Designing a nanobody against a Deinococcus DUF2283 protein

The target is a DUF2283 domain-containing protein from an unclassified Deinococcus, possibly a single domain of it: MEIRIDEQANAAYIRLASGKVHETRTVGEFHVDYARSGKVLGIEILGLRQYLEKHGSIKIPPRLLQQANAA

The starting binder is a nanobody (VHH): QVQLVESGGGLVQAGGSLRLSCAASGSTDSIYQMGWYRQAPGKQRDFLAVIRVGDYTTYADSVKGRFTISRDNAKNTAYLQMNSLKVEDTAVYYCAATTEEDPAKYYWGQGTQVTVSS

In silico complex, binder last:
């Protein structure tokens, strides 16, 4: 798992798996990238400062982590 | 390796419309997402809209319903249609892009000024 932050874009990207992105869906406050298989590849937070003010830290739902590890 | 050039900015009356364009060049085959941001004097750069694969779009609440992002993949160009403009929309508008190789590394254009007069 790799977390990259761009302060100017006020965004974080969490890379969970390698693969080609097929689609993106909104899951709560996250923008989640999926492979064609349905595997979660990455998660973007747009509005990172506001997210951290509200939540204190980045809190990834366990279901998304499970979907990143699926074969 | 991605260069972005914005155009279409200018002076417009409140209530009016503008369409911004962002032409991408360089390693454009790897572009994963394109988006628009703006920055007013003395303020932080604000997210406005992004478009990704499958034409997935996300908008900031402040512009939802008034602004529309679109793209022409053949021209490697993103557009921002801005309707019902307000004086508060006055800012420098920046095009942004990230790549499939590193979706977290943002490339920026030099900006285009939009001024909305009452």
């Amino acid at each position: 798992m790799e977390i990259r932050i761009d302060e100017q874009a006020n965004a974080a990207y969490i890379r969970l798996a390698s693969g080609k992105v097929h689609e993106t869906r909104t899951v709560g406050e996250f923008h989640v990238d999926y492979a064609r298989s349905g595997k979660v590849l990455g998660i973007e937070i747009l509005g990172l400062r506001q997210y951290l003010e509200k939540h204190g830290s980045i809190k990834i739902p366990p279901r998304l982590l499970q979907q990143a590890n699926a074969a | 390796q991605v260069q972005l050039v914005e155009s279409g900015g200018g002076l417009v009356q409140a209530g009016g419309s503008l369409r911004l364009s962002c032409a991408a060049s360089g390693s454009t085959d790897s572009i994963y997402q394109m988006g628009w941001y703006r920055q007013a004097p003395g303020k932080q750069r604000d997210f406005l809209a992004v478009i990704r694969v499958g034409d997935y779009t996300t908008y900031a609440d402040s512009v939802k319903g008034r602004f529309t992002i679109s793209r022409d993949n053949a021209k490697n160009t993103a557009y921002l249609q801005m309707n019902s403009l307000k004086v508060e929309d006055t800012a420098v508008y920046y095009c942004a892009a990230t790549t499939e190789e590193d979706p977290a590394k943002y490339y920026w254009g030099q900006g285009t000024q939009v001024t909305v007069s009452s």

The site lies mostly on the target's strands. It includes an acidic pair (Asp33, Glu44), a stretch from Lys20 to Thr26 near His31, a nonpolar patch (Ala9, Ala11, Leu46), and Tyr13 with the basic Arg4 and Arg15. The nanobody meets it with all three CDR loops and part of its framework. Numbering runs sequentially along each chain and follows no antibody scheme.

All structures and binding effects here are computed, not measured. Each round edits the best design so far, called the template.

1. Y32R and R52F together are predicted to boost binding greatly. In CDR1, Tyr32 hydrogen-bonds to target Asp33, whereas Arg32 forms salt bridges with both Asp33 and Glu44, taking over that job from Arg52 in CDR2. Phe52 lies against target Thr24 and His31, and binder Val53 gains a backbone-to-backbone hydrogen bond with Thr24. The pair seems to keep the acids satisfied while improving the fit of CDR2. Both edits enter the template.

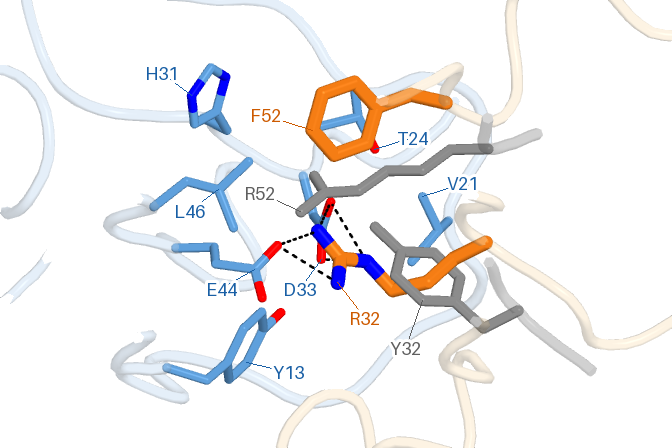
R52F and Y32R near target Thr24, His31, Asp33 and Glu44, with old side chains gray, new ones orange and target residues blue. These views use one predicted model apiece and draw its polar contacts as dashes; the text goes by what most predictions agree on, which may be fewer bonds.

2. E100Q, in CDR3, is predicted to be harmless but no real help. Glutamate and glutamine both hydrogen-bond to the backbone of target Val21, which requires no charge, and glutamine also rests against that valine. The template keeps Glu100.

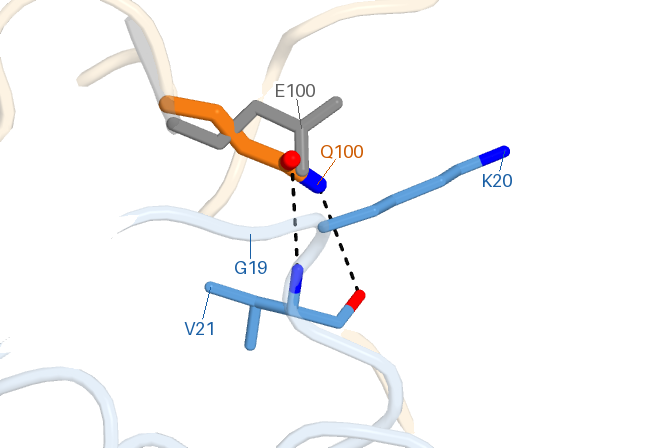
E100Q beside target Gly19, Lys20 and Val21.

3. Y106W, in CDR3, is expected to give a stronger binder. Tryptophan keeps tyrosine's contacts with target Asp6, Ala9 and Ala11, gives up its hydrogen bond to Glu44, and reaches Leu46. Binder Gln33 now bonds to that glutamate, and binder Tyr37 to the Ala9 backbone. This largely nonpolar patch may prefer an aromatic ring with no hydroxyl to bury. Trp106 is carried forward.

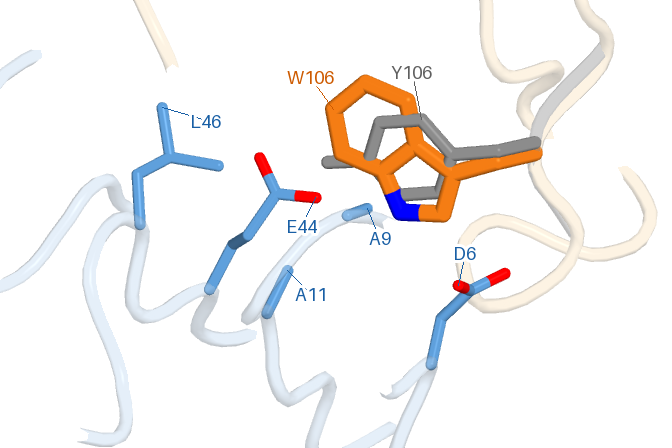
Y106W among target Asp6, Ala9, Ala11, Glu44 and Leu46.

4. E100Q with W106F leaves predicted binding about the same. Gln100 gains contact with target Val21 but lacks the Lys20 salt bridge and Arg15 hydrogen bond that Glu100 makes in this template. Phe106 covers target Asp6, Ala9 and Ala11 without reaching Leu46, so that extra reach may be dispensable. Neither edit is kept.

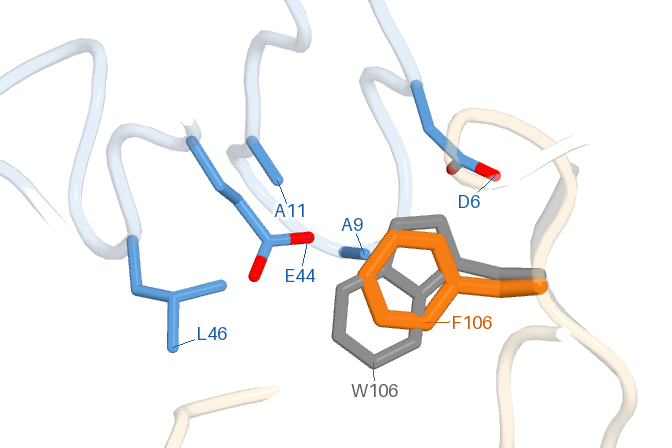
W106F with target Asp6, Ala9, Ala11 and Leu46.

5. F52N and P103F are predicted to diminish binding sharply. The small, polar Asn52 retains target Thr24 but loses His31. In CDR3, Phe103 adds target Glu2 and Arg4 to proline's contacts with Tyr13 and Arg15, yet binder Glu100 and Glu101 each lose a hydrogen bond. The cost could lie in removing the ring at 52, in removing a proline that shapes the loop, or in both. The template stands.

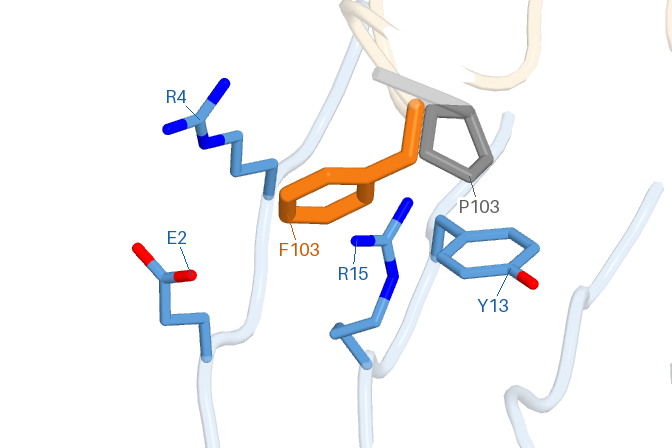
P103F near target Glu2, Arg4, Tyr13 and Arg15.

6. V53I, in CDR2, is predicted to be neutral. Isoleucine loses valine's contact with target His22 but still meets Val21 and Glu23 and preserves the backbone bond to Thr24. Either branched side chain apparently supports this pairing of backbones. Val53 stays.

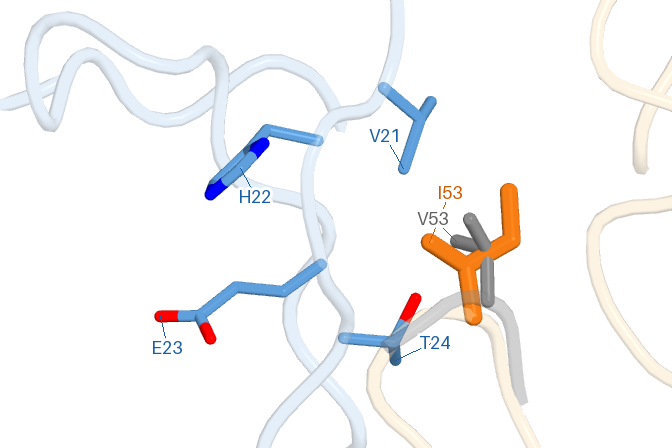
V53I along target Val21, His22, Glu23 and Thr24.

7. With V50W and F52S, both in CDR2, the design is expected to be a much weaker binder. Trp50 presses against target Leu46, which valine only grazes, while Ser52 keeps Thr24 and loses His31. Binder Val53 and Tyr56 slip off target Val21 and Thr26, respectively. Losing the ring at 52 is again a suspect, but so is the added bulk at 50. Both edits are dropped.

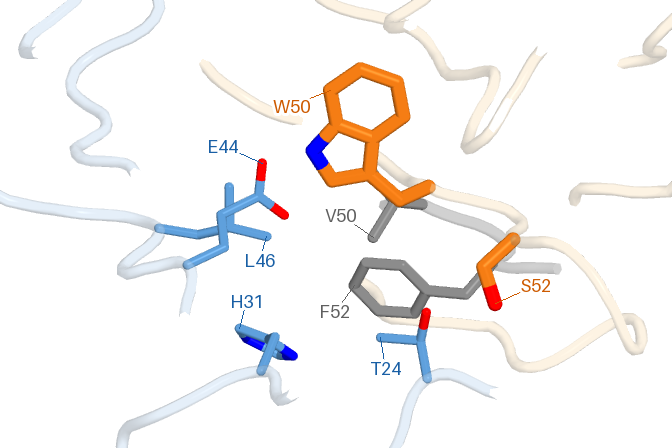
F52S and V50W facing target Thr24, His31, Glu44 and Leu46.

8. Q33H in CDR1 and G54Q in CDR2 are predicted to be harmful. Histidine keeps the hydrogen bond to target Glu44, and Gln54, like glycine, hardly reaches the target. The clearer change is at binder Val53, which loses target Val21, Glu23 and the backbone bond to Thr24. Glycine may allow a loop shape that this pairing needs, though the two edits are not separated here. Neither is adopted.

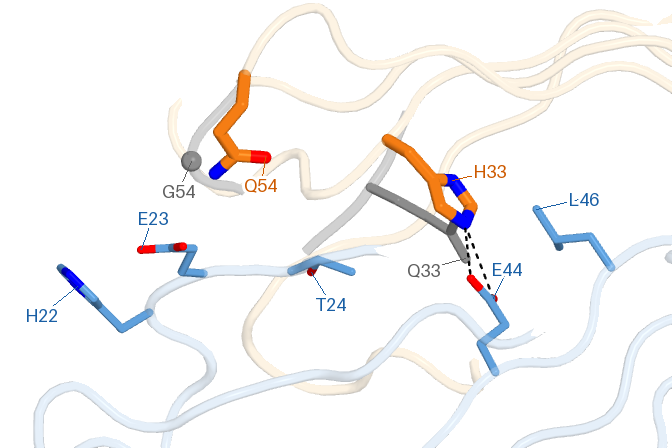
Q33H and G54Q with target His22, Glu23, Thr24 and Glu44.

9. A104G, in CDR3, makes little difference to predicted binding. Removing the methyl group loosens contact with target Arg4, and binder Glu100 loses its bond to target Val21. A new hydrogen bond from the Trp106 backbone to target Asp6 may compensate. The template retains Ala104.

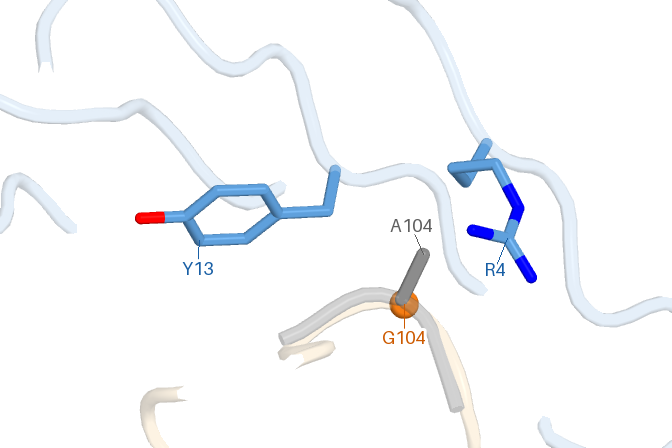
A104G next to target Arg4 and Tyr13.

10. R32K plus G54Y is expected to make a weaker binder. Lysine maintains both salt bridges to target Asp33 and Glu44. Tyr54 settles against target His22 and Glu23, but binder Val53 loses the same contacts and backbone bond as in round 8. Both rounds replace Gly54, which suggests that a side chain there displaces its neighbor. The template is unchanged.

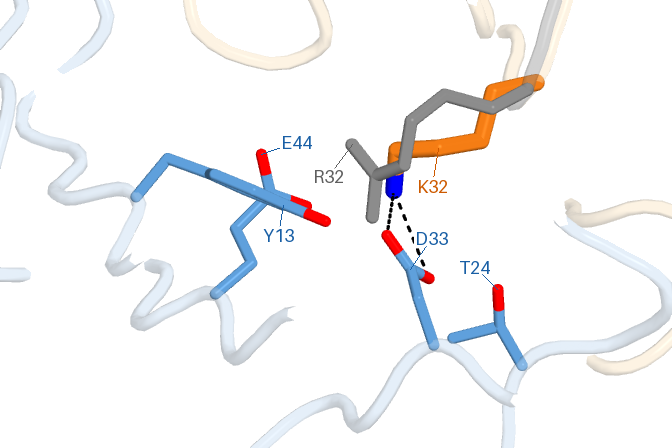
R32K near target Tyr13, Thr24, Asp33 and Glu44.

11. Q33K is predicted to be very harmful. It turns a hydrogen bond with target Glu44 into a salt bridge, which looks attractive locally. However, binder Val53 loses target Glu23 and the Thr24 backbone bond, and binder Glu100 loses its bond to Arg15. With Arg32 already serving the same glutamate, a second long, positive side chain may unsettle the loops. Gln33 remains in the template.

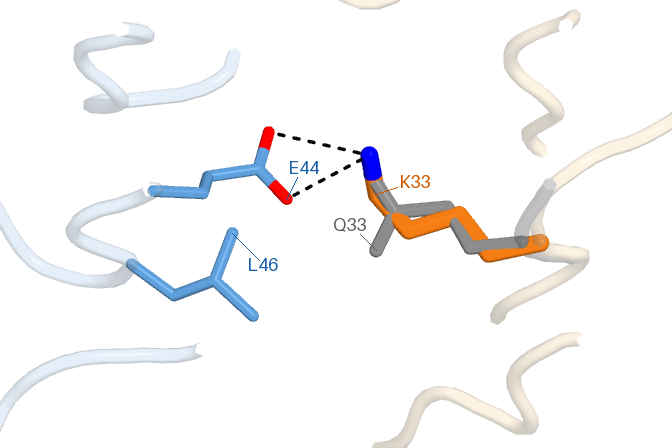
Q33K beside target Glu44 and Leu46.

12. A large loss of binding is predicted for V50E with D102E. Glu50 hydrogen-bonds to target His31 but brings a negative charge close to Glu44. In CDR3, Glu102 fails to reproduce aspartate's salt bridge with target Arg4, despite having the same charge. The hydrogen bonds from binder Gln33 and Val53 also disappear. Repulsion and the missing bridge are both plausible causes, and the pair is discarded.

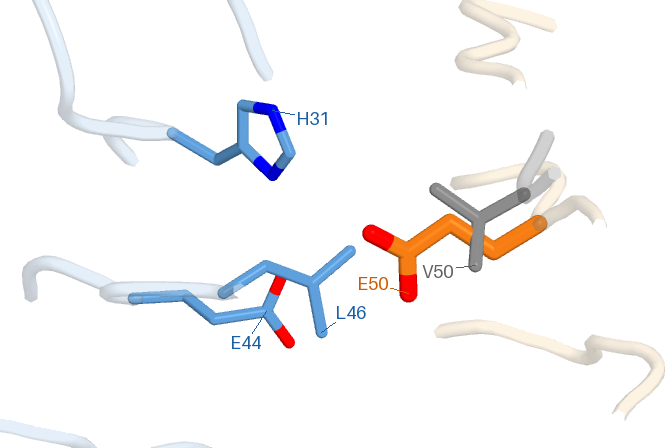
V50E among target His31, Glu44 and Leu46.

13. R32K alone is predicted to be harmless. Lysine bridges target Asp33 and Glu44 as arginine does, and the only loss is binder Tyr56's packing against target Thr26. Positive charge seems to matter more here than the group that carries it, which points to G54Y as the likelier problem in round 10. With nothing gained, Arg32 stays.

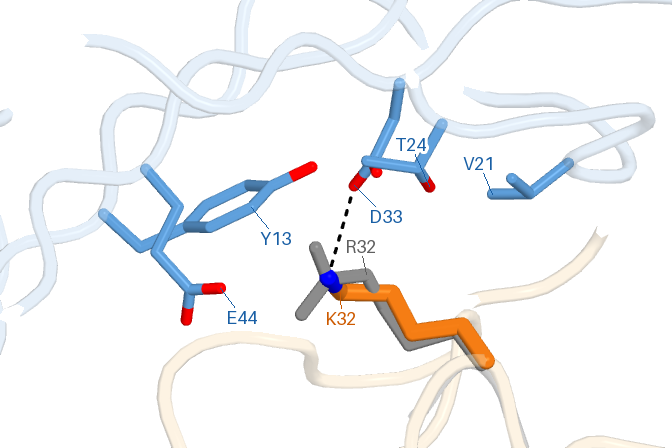
R32K with target Tyr13, Val21, Thr24, Asp33 and Glu44.

14. E101R and D102V, in CDR3, are expected to yield a far weaker binder. The backbone bond from position 101 to target Arg15 and the salt bridge from 102 to Arg4 both vanish, and neither new residue finds a lasting partner. New framework contacts with target Arg49 and Gln50 do not make up the difference. Stripping acids from a loop that faces two arginines probably spoils the charge match. The template keeps both acids.

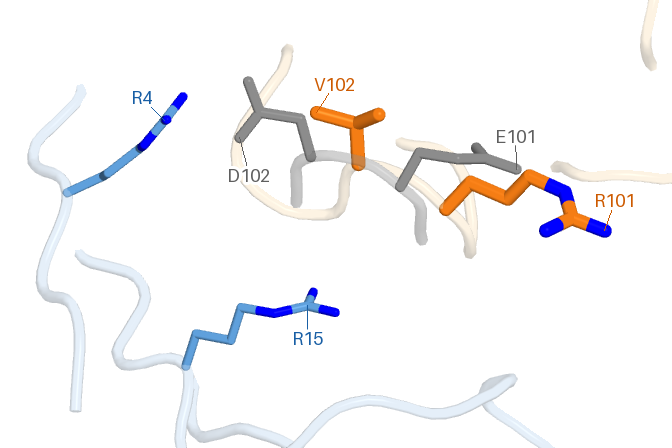
D102V and E101R opposite target Arg4 and Arg15.

15. T58Y with W106M is predicted to diminish binding greatly. In CDR2, Tyr58 keeps threonine's contact with target His31 and adds Leu46. Met106, however, merely brushes target Asp6 and Ala9, and binder Gln33 and Tyr37 lose the hydrogen bonds gained in round 3. A flexible chain seems a poor substitute for a flat ring, although Tyr58 may share the blame. Neither edit goes forward.

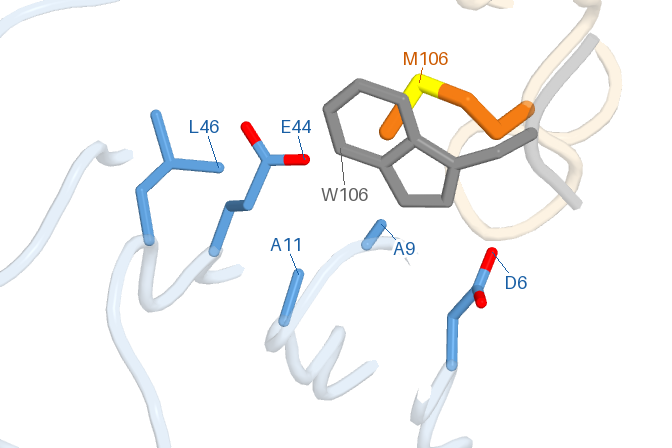
W106M over target Asp6, Ala9, Ala11 and Leu46.

16. F52L and E101P are together predicted to be harmful. Leu52 still touches target Thr24 and His31, and Pro101 keeps the backbone bond to Arg15, so their own contacts do not explain the result. The cause may be indirect, since binder Glu100 loses its links to target Arg15 and Lys20, and Val53 leaves target Val21. The template holds.

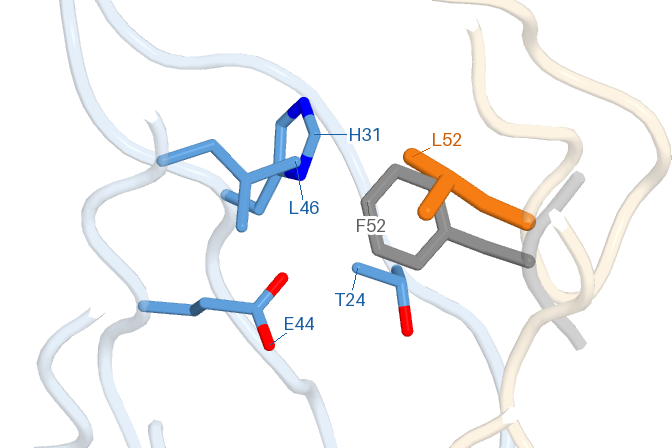
F52L near target Thr24, His31, Glu44 and Leu46.

17. P103E is expected to leave binding essentially unchanged. Glutamate stays against target Tyr13 and forms a salt bridge with Arg15, while contacts elsewhere are both gained and lost. Proline is evidently not essential here, though the new bridge may only offset the loss of its rigidity. Pro103 is retained.

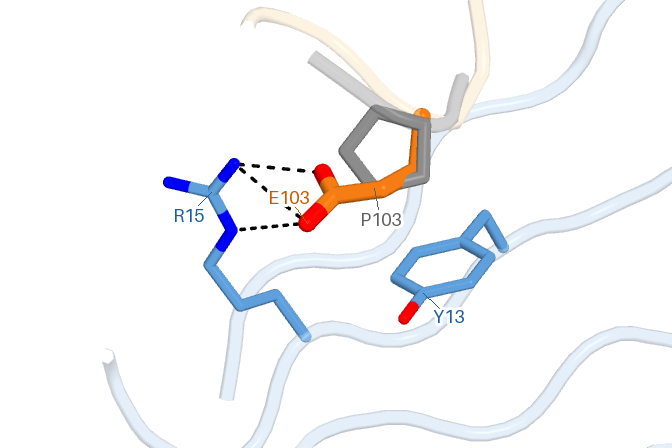
P103E beside target Tyr13 and Arg15.

18. R32Y, which restores the starting residue, is predicted to be very harmful. Tyrosine touches target Tyr13 and hydrogen-bonds to Asp33, but both salt bridges go, as does binder Val53's backbone bond to target Thr24. Taken with the tolerated lysine, this single edit argues that position 32 needs a positive charge, at least with Phe52 present. Arg32 is kept.

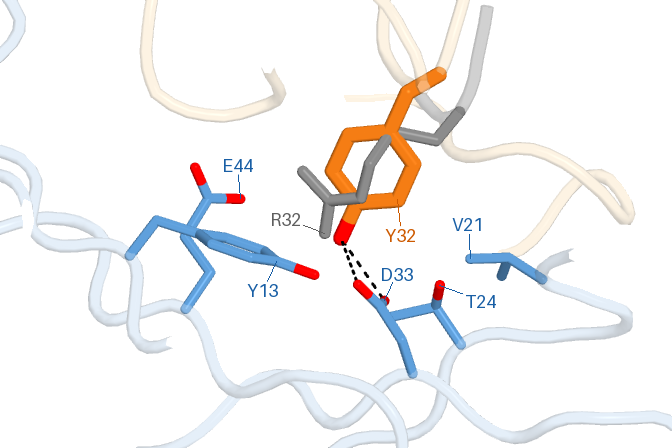
R32Y among target Tyr13, Thr24, Asp33 and Glu44.

19. Y56H with E100Q is predicted to boost binding. In CDR2, histidine keeps tyrosine's packing and hydrogen bond with target Thr26 and adds contact with Arg25. Gln100 again trades links to target Lys20 and Arg15 for closer contact with Val21. Since E100Q is neutral on an earlier template, a better fit of the smaller ring at 56 is the likelier cause, but Y56H is never tested alone. Both edits join the template.

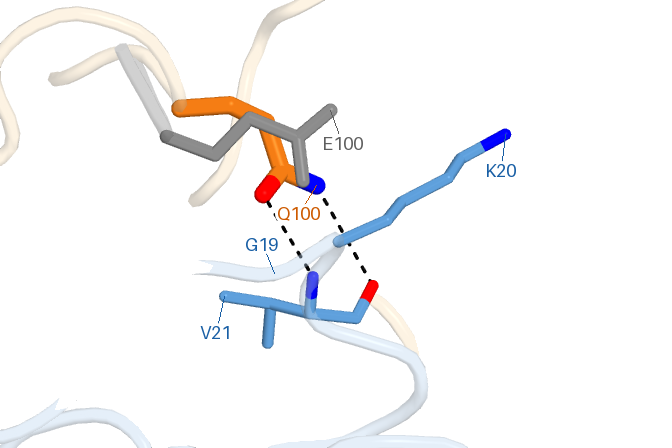
E100Q alongside target Gly19, Lys20 and Val21.

The best design overall carries Y32R, R52F, Y56H, E100Q and Y106W. Its interface is modelled with confidence, and it is expected to be a far stronger binder than the starting nanobody.

Its sequence is: QVQLVESGGGLVQAGGSLRLSCAASGSTDSIRQMGWYRQAPGKQRDFLAVIFVGDHTTYADSVKGRFTISRDNAKNTAYLQMNSLKVEDTAVYYCAATTQEDPAKWYWGQGTQVTVSS

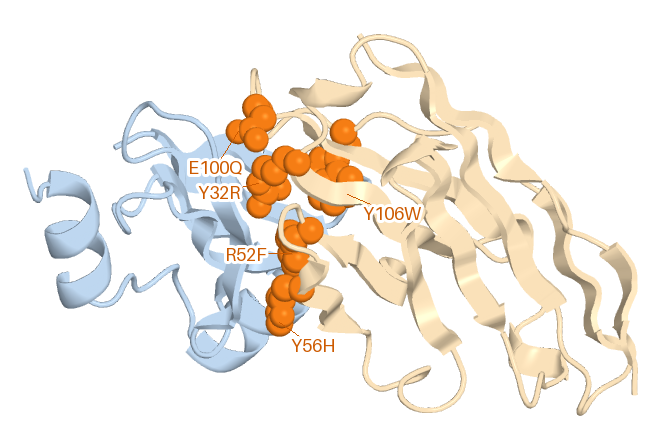
The whole final complex, with the target pale blue, the binder pale orange and side chains that differ from the start as orange spheres.

Against this target, the predictions favor a positive side chain at binder position 32, arginine or lysine, that bridges target Asp33 and Glu44, with a neutral glutamine beside it at 33. At binder position 106 they favor an aromatic ring over target Ala9 and Ala11. Tryptophan is preferred to tyrosine, and phenylalanine appears acceptable.

In CDR2, they favor valine or isoleucine at 53, with its backbone paired to target Thr24, and glycine at 54. Many of the designs predicted to be weaker lose that pairing. Phe52 against target Thr24 and His31, and His56 against Arg25 and Thr26, also appear to suit the site, although the evidence for each comes from paired edits. In CDR3, the predictions favor keeping Glu101 and Asp102 facing the target's arginines, while positions 100, 103 and 104 accept some change.

The edits to avoid in the binder are tyrosine at 32 and lysine at 33 and, less certainly, a bulky or acidic residue at 50, a small polar one at 52, a large one at 54 and methionine at 106. In these models, a new local contact rarely pays when it costs the hydrogen bonds that seat the surrounding loop.